Client: My target is a phosphoesterase from Chloroflexota, possibly just one domain of it: MLQLGLIADTHNHQPHVLRAVEHFRAEGISTVLHAGDVTGLEVLELLTPFELWVAWGNVDRDERLPGRVALVGTPGTVHGAYVHSLTFDGRKLALVHGDNVPQLTHLIEAGEYDYVIHGHTHRLRDERSGRTRVINPGALGGSGLPPKTFAILEPATGQLQILEV

The starting binder is a nanobody of 119 residues: QVQLQESGGGLVQAGGSLRLSCAASGITSSRNVMAWYRQTPGKQRERIAIIMFSGDTNYVDSVKGRFTISRDDAKNTMYLQMNSLIPEDTAVYYCNLREYGEEDADSFWGRGTQVTVSS

Folding the sequences together gives this model.
């Protein structure tokens, strides 16, 4: 069954991203969803082994990262947008950063998705709103002391693993 | 401290091949990423190929299909096989190693080797 790597708010913390990459490789994961605030091209470089979907965050916009993706030589393997609507194993998934609160609320409440994956708050989240499961994998980077985390999701079954670096 | 030394540069005719080597010493962590960069006068240094300690690779479009990056961890050496060279490949080529600790990363550079492709 397909497994997705979920990461968010990496804030160019390359050592933590590399730990997540090691886990994803060991599990045979080939697809990674990044819920934004990547902030540095070096993170994208480390993620080149994967098919990568990035929902750009507010810091990514401020640092103009979307316009710089071509510099890392990742043709056809990095899919960047502010909102993604995706399907994995017949499950509908929205991927956004979550800094646009009305947009996030709409995605959660519309009843269109099986999963809404977001970041921004740096807080773990696993909740249901009607048919929609709302997941924040926590922050993998940034300052502060909370555990830095990432996740593995199996969309077909809903199995979710939260991992600490 | 990590030190990197490139070799294998030189003059070659268009359509020809070269193999660059980057010998590394002082590596303290197997968790490292190696890359080749190139630079032409007046332009910024461009990352053209990257190889992870896992063996995974990626290339910029301008060299994809023509260049192959590889590494031999037993010899602490990275290679760049450059085939079907064109005059636009003329540049100084640099090897780079980024070494990862638990919370930090260190980046090391070679001195560079000139590649000149004549028409």
């Amino acid at each position: 069954m397909l497994q997705l790597g979920l990461i968010a708010d990496t804030h160019n913390h390359q050592p933590h991203v590399l730990r997540a990459v090691e886990h994803f490789r060991a599990e045979g994961i080939s697809t990674v969803l990044h819920a934004g605030d990547v902030t540095g091209l070096e993170v994208l470089e480390l993620l080149t082994p994967f098919e990568l979907w990035v929902a750009w965050g507010n810091v990514d916009r401020d640092e103009r990262l979307p316009g710089r993706v071509a510099l890392v030589g990742t043709p056809g393997t990095v899919h960047g947008a502010y909102v993604h609507s995706l399907t994995f194993d017949g499950r509908k998934l929205a991927l956004v950063h979550g800094d646009n609160v009305p947009q996030l609320t709409h995605l959660i409440e519309a009843g269109e998705y099986d999963y809404v994956i977001h970041g921004h708050t740096h807080r773990l989240r696993d909740e249901r709103s009607g048919r929609t499961r709302v997941i924040n994998p926590g922050a993998l980077g940034g300052s502060g002391l909370p555990p830095k985390t990432f996740a593995i999701l199996e969309p077909a079954t809903g199995q979710l693993q939260i991992l600490e670096v | 401290q990590v030190q990197l030394q490139e070799s294998g540069g030189g003059l070659v005719q268009a359509g020809g091949s070269l193999r660059l080597s980057c010998a590394a010493s002082g590596i303290t962590s197997s968790r490292n990423v190696m890359a080749w960069y190139r630079q032409t006068p007046g332009k910024q240094r461009e990352r053209i190929a990257i190889i992870m300690f896992s063996g995974d690779t990626n290339y910029v479009d301008s060299v994809k299909g023509r260049f192959t990056i590889s590494r031999d961890d037993a010899k602490n050496t990275m290679y760049l096989q450059m085939n079907s060279l064109i005059p636009e490949d003329t540049a100084v080529y640099y090897c780079n190693l980024r070494e990862y600790g638990e919370e930090d990363a260190d980046s090391f550079w070679g001195r560079g080797t000139q590649v000149t492709v004549s028409s």

How does it sit?

Consultant: All structures and binding effects here are predicted by computation, not measured. Numbering runs sequentially along each chain, without an antibody scheme.

The nanobody lies across a largely helical patch. Its Phe53 in CDR2 and Tyr100 in CDR3 meet at target Leu18, while Met52 covers target Leu46 and Pro49. Binder Arg31, Asp56 and Arg98 form salt bridges with target Glu22, Arg25 and Glu45, respectively. Each candidate is compared with the best design so far, the template.

Client: What about glutamine in place of Arg31, with phenylalanine in place of Tyr59? The CDR1 arginine pairs with target Glu22 but also lies against the like-charged Arg19. The CDR2 tyrosine grazes target Gly73.

Consultant: The modelled interface deteriorates sharply, and no reliable pose emerges. Glutamine cannot form the salt bridge, which may outweigh any relief from repulsion, though this pair does not separate the two replacements.

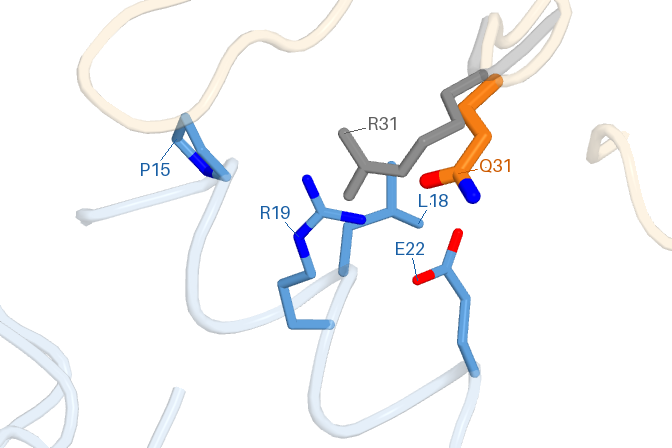
Glutamine in place of Arg31, overlaid on the template's pose near target Arg19 and Glu22, with the old side chain gray, the new one orange and target residues blue. In every panel, a dashed line is a polar contact in that particular model; some don't hold up in repeat predictions, and the text doesn't count them.

Client: And phenylalanine in place of Tyr59 with asparagine in place of Asp104, a CDR3 residue that brushes target Pro15?

Consultant: Predicted binding is essentially unchanged, so the template stays. Phe59 grazes target Gly73 and Thr74, and Asn104 still brushes Pro15. The lost hydroxyl and charge seem dispensable, which points to Arg31 as the cause of the previous drop.

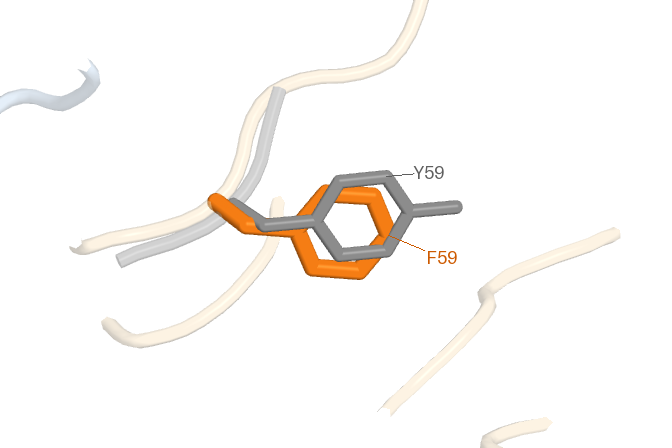
Phenylalanine in place of Tyr59, with no target residue near enough to draw.

Client: Suppose CDR3 has glutamine in place of Arg98 and tyrosine in place of Glu103. That arginine pairs with target Glu45, and the glutamate hydrogen-bonds to target His13 and His16.

Consultant: By the model, this candidate is much less likely to bind, and its placement is uncertain. A salt bridge and a carboxylate suited to the histidines go together, so either loss could be responsible.

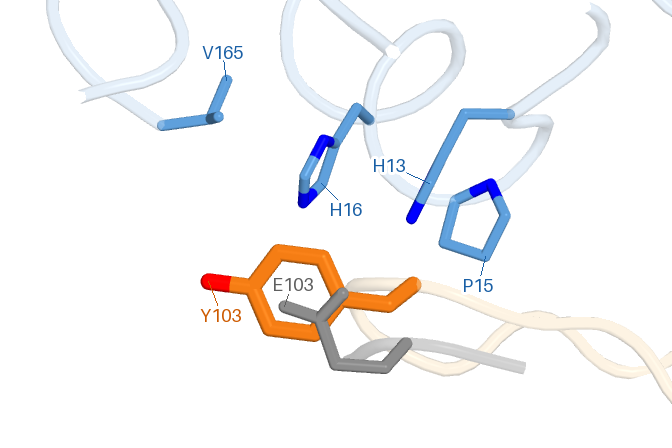
Tyrosine in place of Glu103, overlaid on the template's pose near target His13, Pro15 and His16.

Client: How about tyrosine in place of Arg31, the partner of target Glu22, and leucine in place of Asn58, which rests on target Thr48 from CDR2?

Consultant: It is predicted to bind far more weakly, with no dependable pose. Losing the positive charge beside Glu22 is again a plausible cause, but the leucine may contribute.

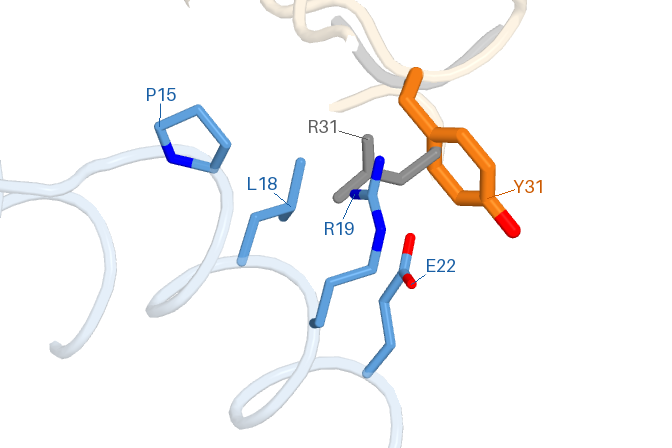
Tyrosine in place of Arg31, near target Leu18, Arg19 and Glu22.

Client: Take tryptophan in place of Tyr100 and valine in place of Glu103. The tyrosine hydrogen-bonds to target Gln14 and nestles against it, Pro15, Leu18 and Leu46. The glutamate bonds to the two target histidines.

Consultant: The modelled interface deteriorates severely, leaving the binder without a settled position. Tryptophan may be too bulky for that niche, and valine's side chain cannot hydrogen-bond. Their shares are unknown.

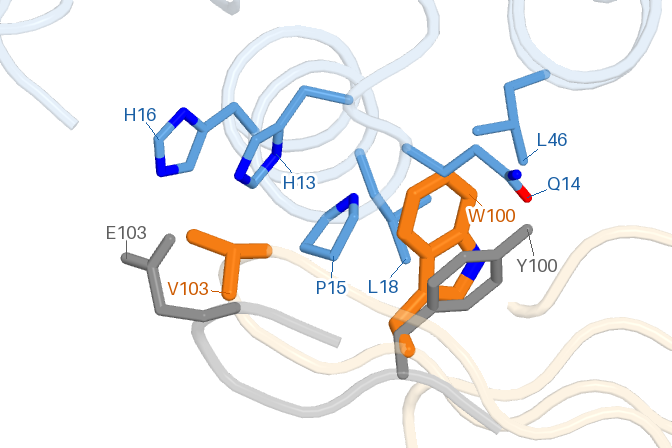
Tryptophan in place of Tyr100 and valine in place of Glu103, overlaid on the template's pose near target His13, Gln14, His16 and Leu18.

Client: What does leucine in place of Met52 do alone? The methionine covers target Leu46 and Pro49.

Consultant: The predicted interface holds about level, and the template stays. Leu52 keeps Pro49 but loses Leu46. Elsewhere, binder Ile50 gains contact with target Glu45, while binder Val60 leaves target Gly73. Either hydrophobic side chain appears to serve.

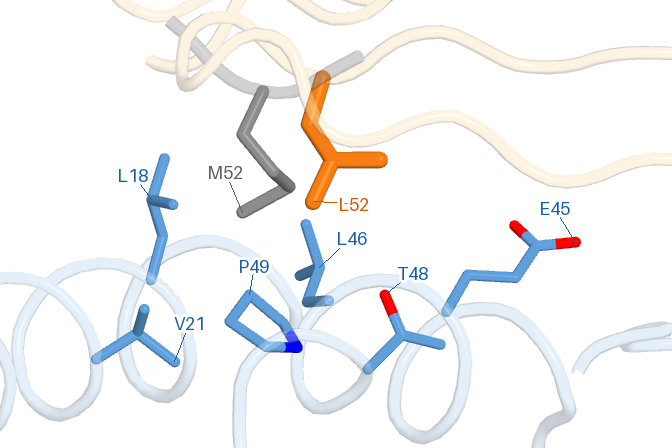
Leucine in place of Met52, near target Leu46 and Pro49.

Client: Consider glutamate in place of Tyr100, with tyrosine in place of Asp104. The first position fills the niche between target Gln14, Pro15, Leu18 and Leu46, and the second only skims Pro15.

Consultant: The model finds binding much less likely and gives no trustworthy pose. Trading an aromatic ring for a charge beside two leucines is probably costly, although the added bulk at 104 cannot be cleared.

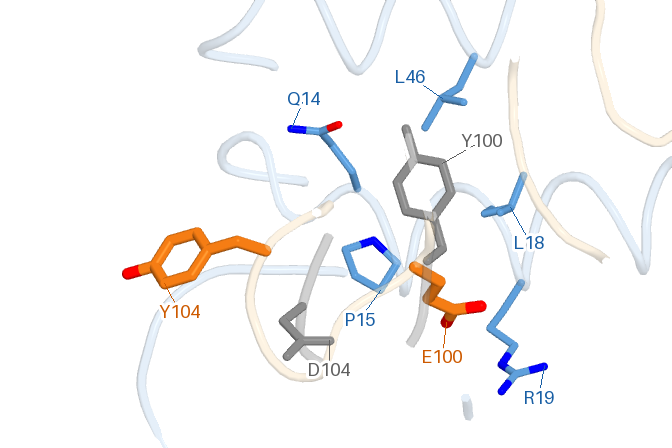
Glutamate in place of Tyr100 and tyrosine in place of Asp104, overlaid on the template's pose near target Gln14, Pro15 and Leu18.

Client: And threonine in place of Ser54, a CDR2 residue in faint contact with target Arg25?

Consultant: The modelled interface improves, and this candidate becomes the template. Thr54 touches Arg25 just as faintly, so that contact does not explain the gain. Its branched side chain might steady the loop.

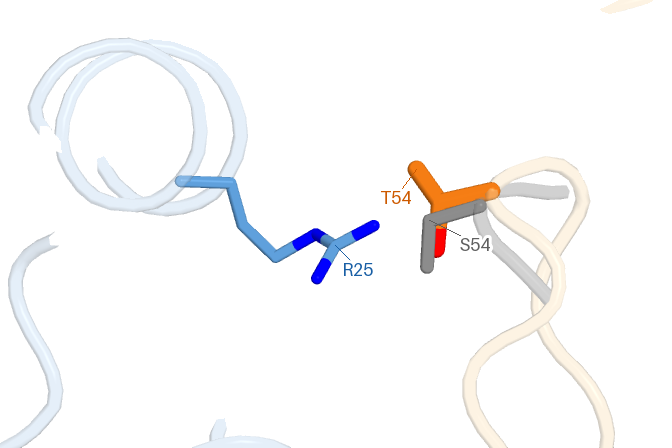
Threonine in place of Ser54, beside target Arg25.

Client: What about tyrosine in place of Phe53, whose CDR2 ring lies against target Leu18 and Glu22?

Consultant: Binding is predicted to be far weaker, and no convincing pose remains. The only difference is a hydroxyl, which perhaps crowds the target helix or is buried without a suitable partner.

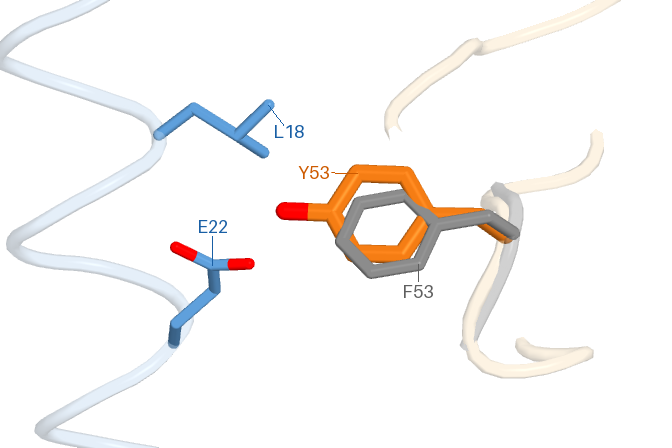
Tyrosine in place of Phe53, overlaid on the template's pose near target Leu18 and Glu22.

Client: Suppose we have just leucine in place of Glu103, which in this template hydrogen-bonds to target His16.

Consultant: The candidate is predicted to bind more weakly. Leu103 makes only glancing contact with target His13, Pro15 and His16. The hydrogen bond is gone, suggesting that this spot prefers a polar partner to a hydrophobic one.

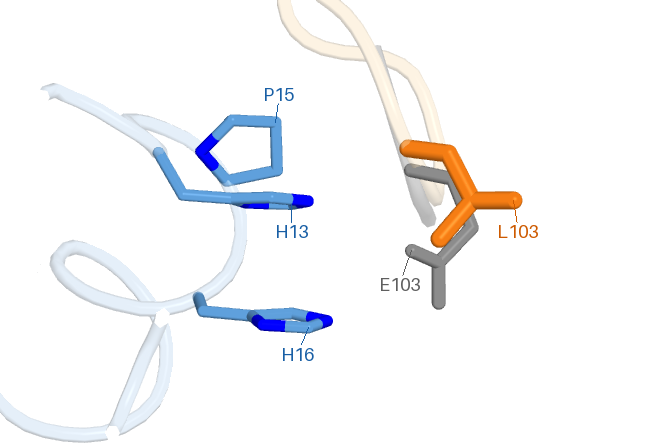
Leucine in place of Glu103, near target His13, Pro15 and His16.

Client: How about asparagine in place of Thr54 and glycine in place of Glu102? The threonine grazes target Arg25, and the CDR3 glutamate forms a salt bridge with target Arg19 in this template.

Consultant: A large deterioration follows in the modelled interface, with no clear pose. Glycine removes the charge pair and may loosen CDR3, but giving up the helpful threonine could also count.

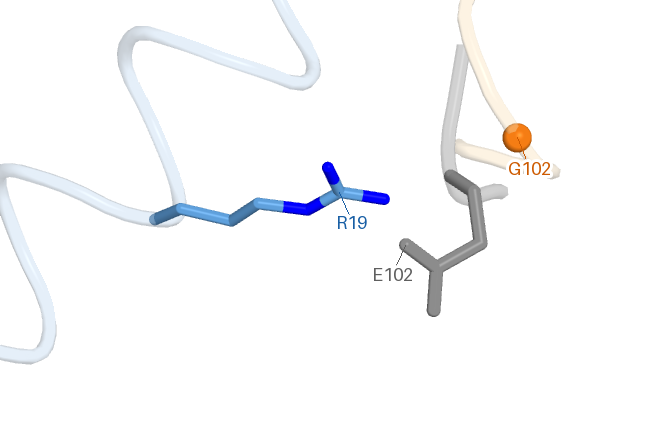
Glycine in place of Glu102, near target Arg19.

Client: Take tyrosine in place of Arg31, now with glycine in place of Glu103. The arginine touches target Leu18 and pairs with Glu22, close to Arg19, while the glutamate bonds to target His16.

Consultant: This one is far less likely to bind, by the model, which cannot place it with confidence. Both replacements remove polar links, and the losses may compound.

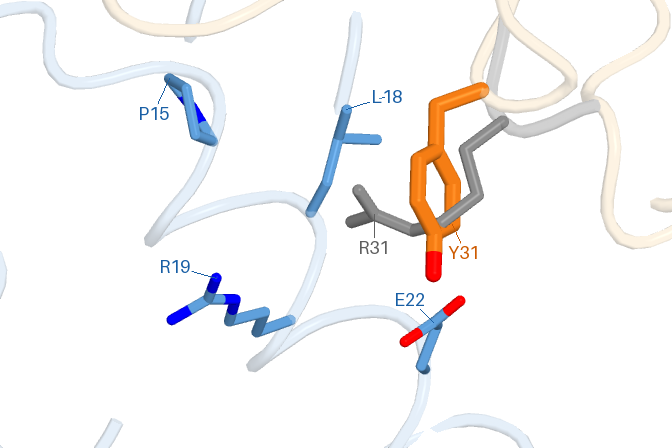
Tyrosine in place of Arg31, beside target Pro15, Leu18, Arg19 and Glu22.

Client: And valine in place of Met34, with glycine in place of Thr54? The CDR1 methionine has no lasting target contact, and the threonine brushes target Arg25.

Consultant: The prediction is weaker binding. Val34 also stays clear of the target, while Gly54 makes a backbone hydrogen bond to Arg25, so the contacts do not account for the decline. A floppier CDR2 or altered packing inside the nanobody might.

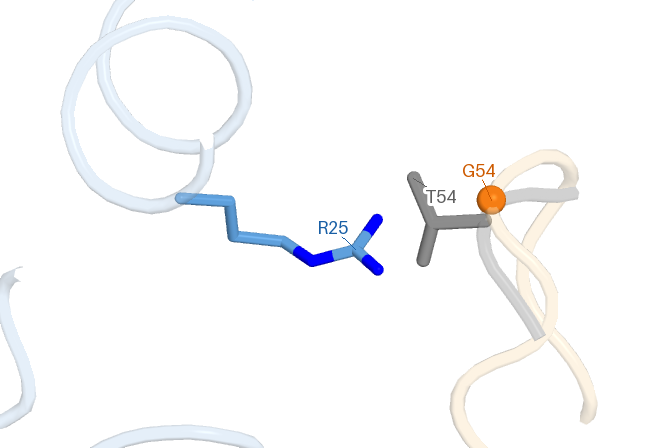
Glycine in place of Thr54, beside target Arg25.

Client: What about leucine in place of Met52 together with glycine in place of Asn58? In this template the methionine rests on target Pro49, and the asparagine on target Thr48 and Pro75.

Consultant: The modelled interface improves greatly, and the template now takes both replacements. Leu52 covers target Leu46 as well as Pro49, while Gly58 only skims Thr48 and Pro75. Binder Tyr59 gains a backbone-to-backbone hydrogen bond with Pro75, framework Arg47 settles against that same proline, and binder Arg98 reaches target Glu42.

Removing the side chain at 58 may let the surfaces draw closer. Leucine alone made little difference on an earlier template, but glycine never appears alone, so the credit belongs to the pair.

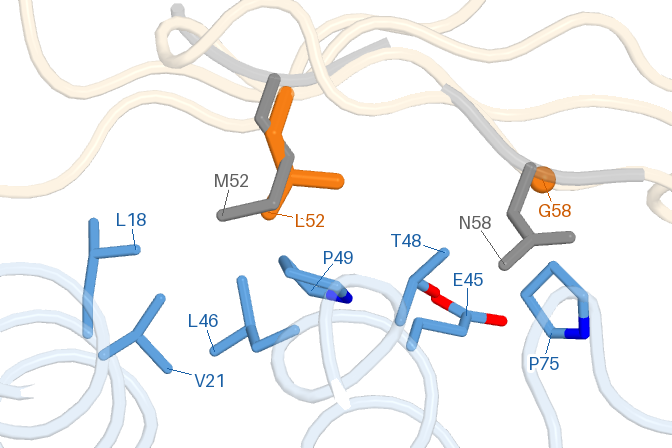
Leucine in place of Met52 and glycine in place of Asn58, near target Leu46, Thr48, Pro49 and Pro75.

Client: Consider valine in place of Arg31 and tyrosine in place of Glu102. The arginine lies on target Leu18 and pairs with Glu22. The glutamate now only grazes target Pro15, His16 and Arg19.

Consultant: It is predicted to bind much more weakly. Val31 keeps Leu18 but loses the salt bridge, Tyr102 leans on Arg19, and binder Arg98 loses contact with target Glu42. The new packing apparently cannot make up for the lost charges.

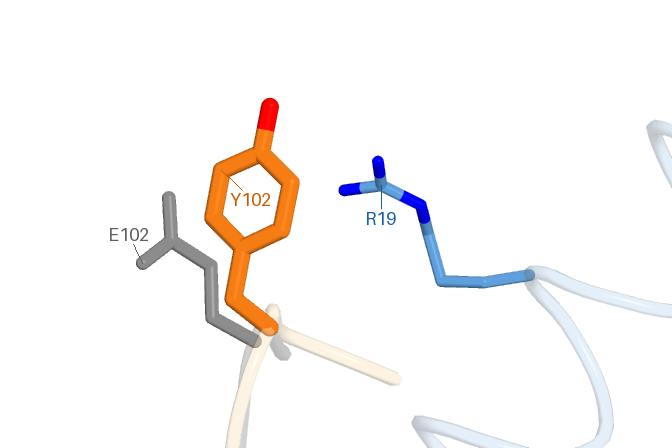
Tyrosine in place of Glu102, beside target Arg19.

Client: Which design comes out best overall?

Consultant: The one with leucine in place of Met52, threonine in place of Ser54 and glycine in place of Asn58. It has a confidently modelled interface and is predicted to bind far more tightly than the start: QVQLQESGGGLVQAGGSLRLSCAASGITSSRNVMAWYRQTPGKQRERIAIILFTGDTGYVDSVKGRFTISRDDAKNTMYLQMNSLIPEDTAVYYCNLREYGEEDADSFWGRGTQVTVSS

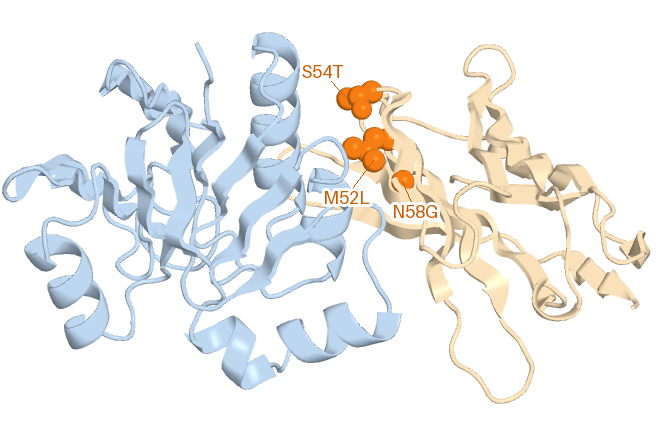
The whole final complex, with the target pale blue, the binder pale orange and the side chains that differ from the start as orange spheres.

Client: So what does this target want from a binder?

Consultant: The predictions favor a hydrophobic center on target Leu18, Leu46 and Pro49, supplied by the binder's Phe53, Tyr100 and leucine or methionine at 52. Around it they favor matched polar partners: binder Arg31 for target Glu22, Asp56 for Arg25, Arg47 and Arg98 for Glu45, and Glu103 for His13 and His16. They also favor threonine at binder position 54, and glycine at 58 alongside Leu52, with the neighboring backbone bonded to target Pro75.

The clearest things to avoid are a hydroxyl on binder Phe53 and leucine at 103. Every candidate replacing binder Arg31, Arg98, Tyr100 or Glu102 also fares much worse in the predictions, but always with a second replacement, so their individual importance remains an inference.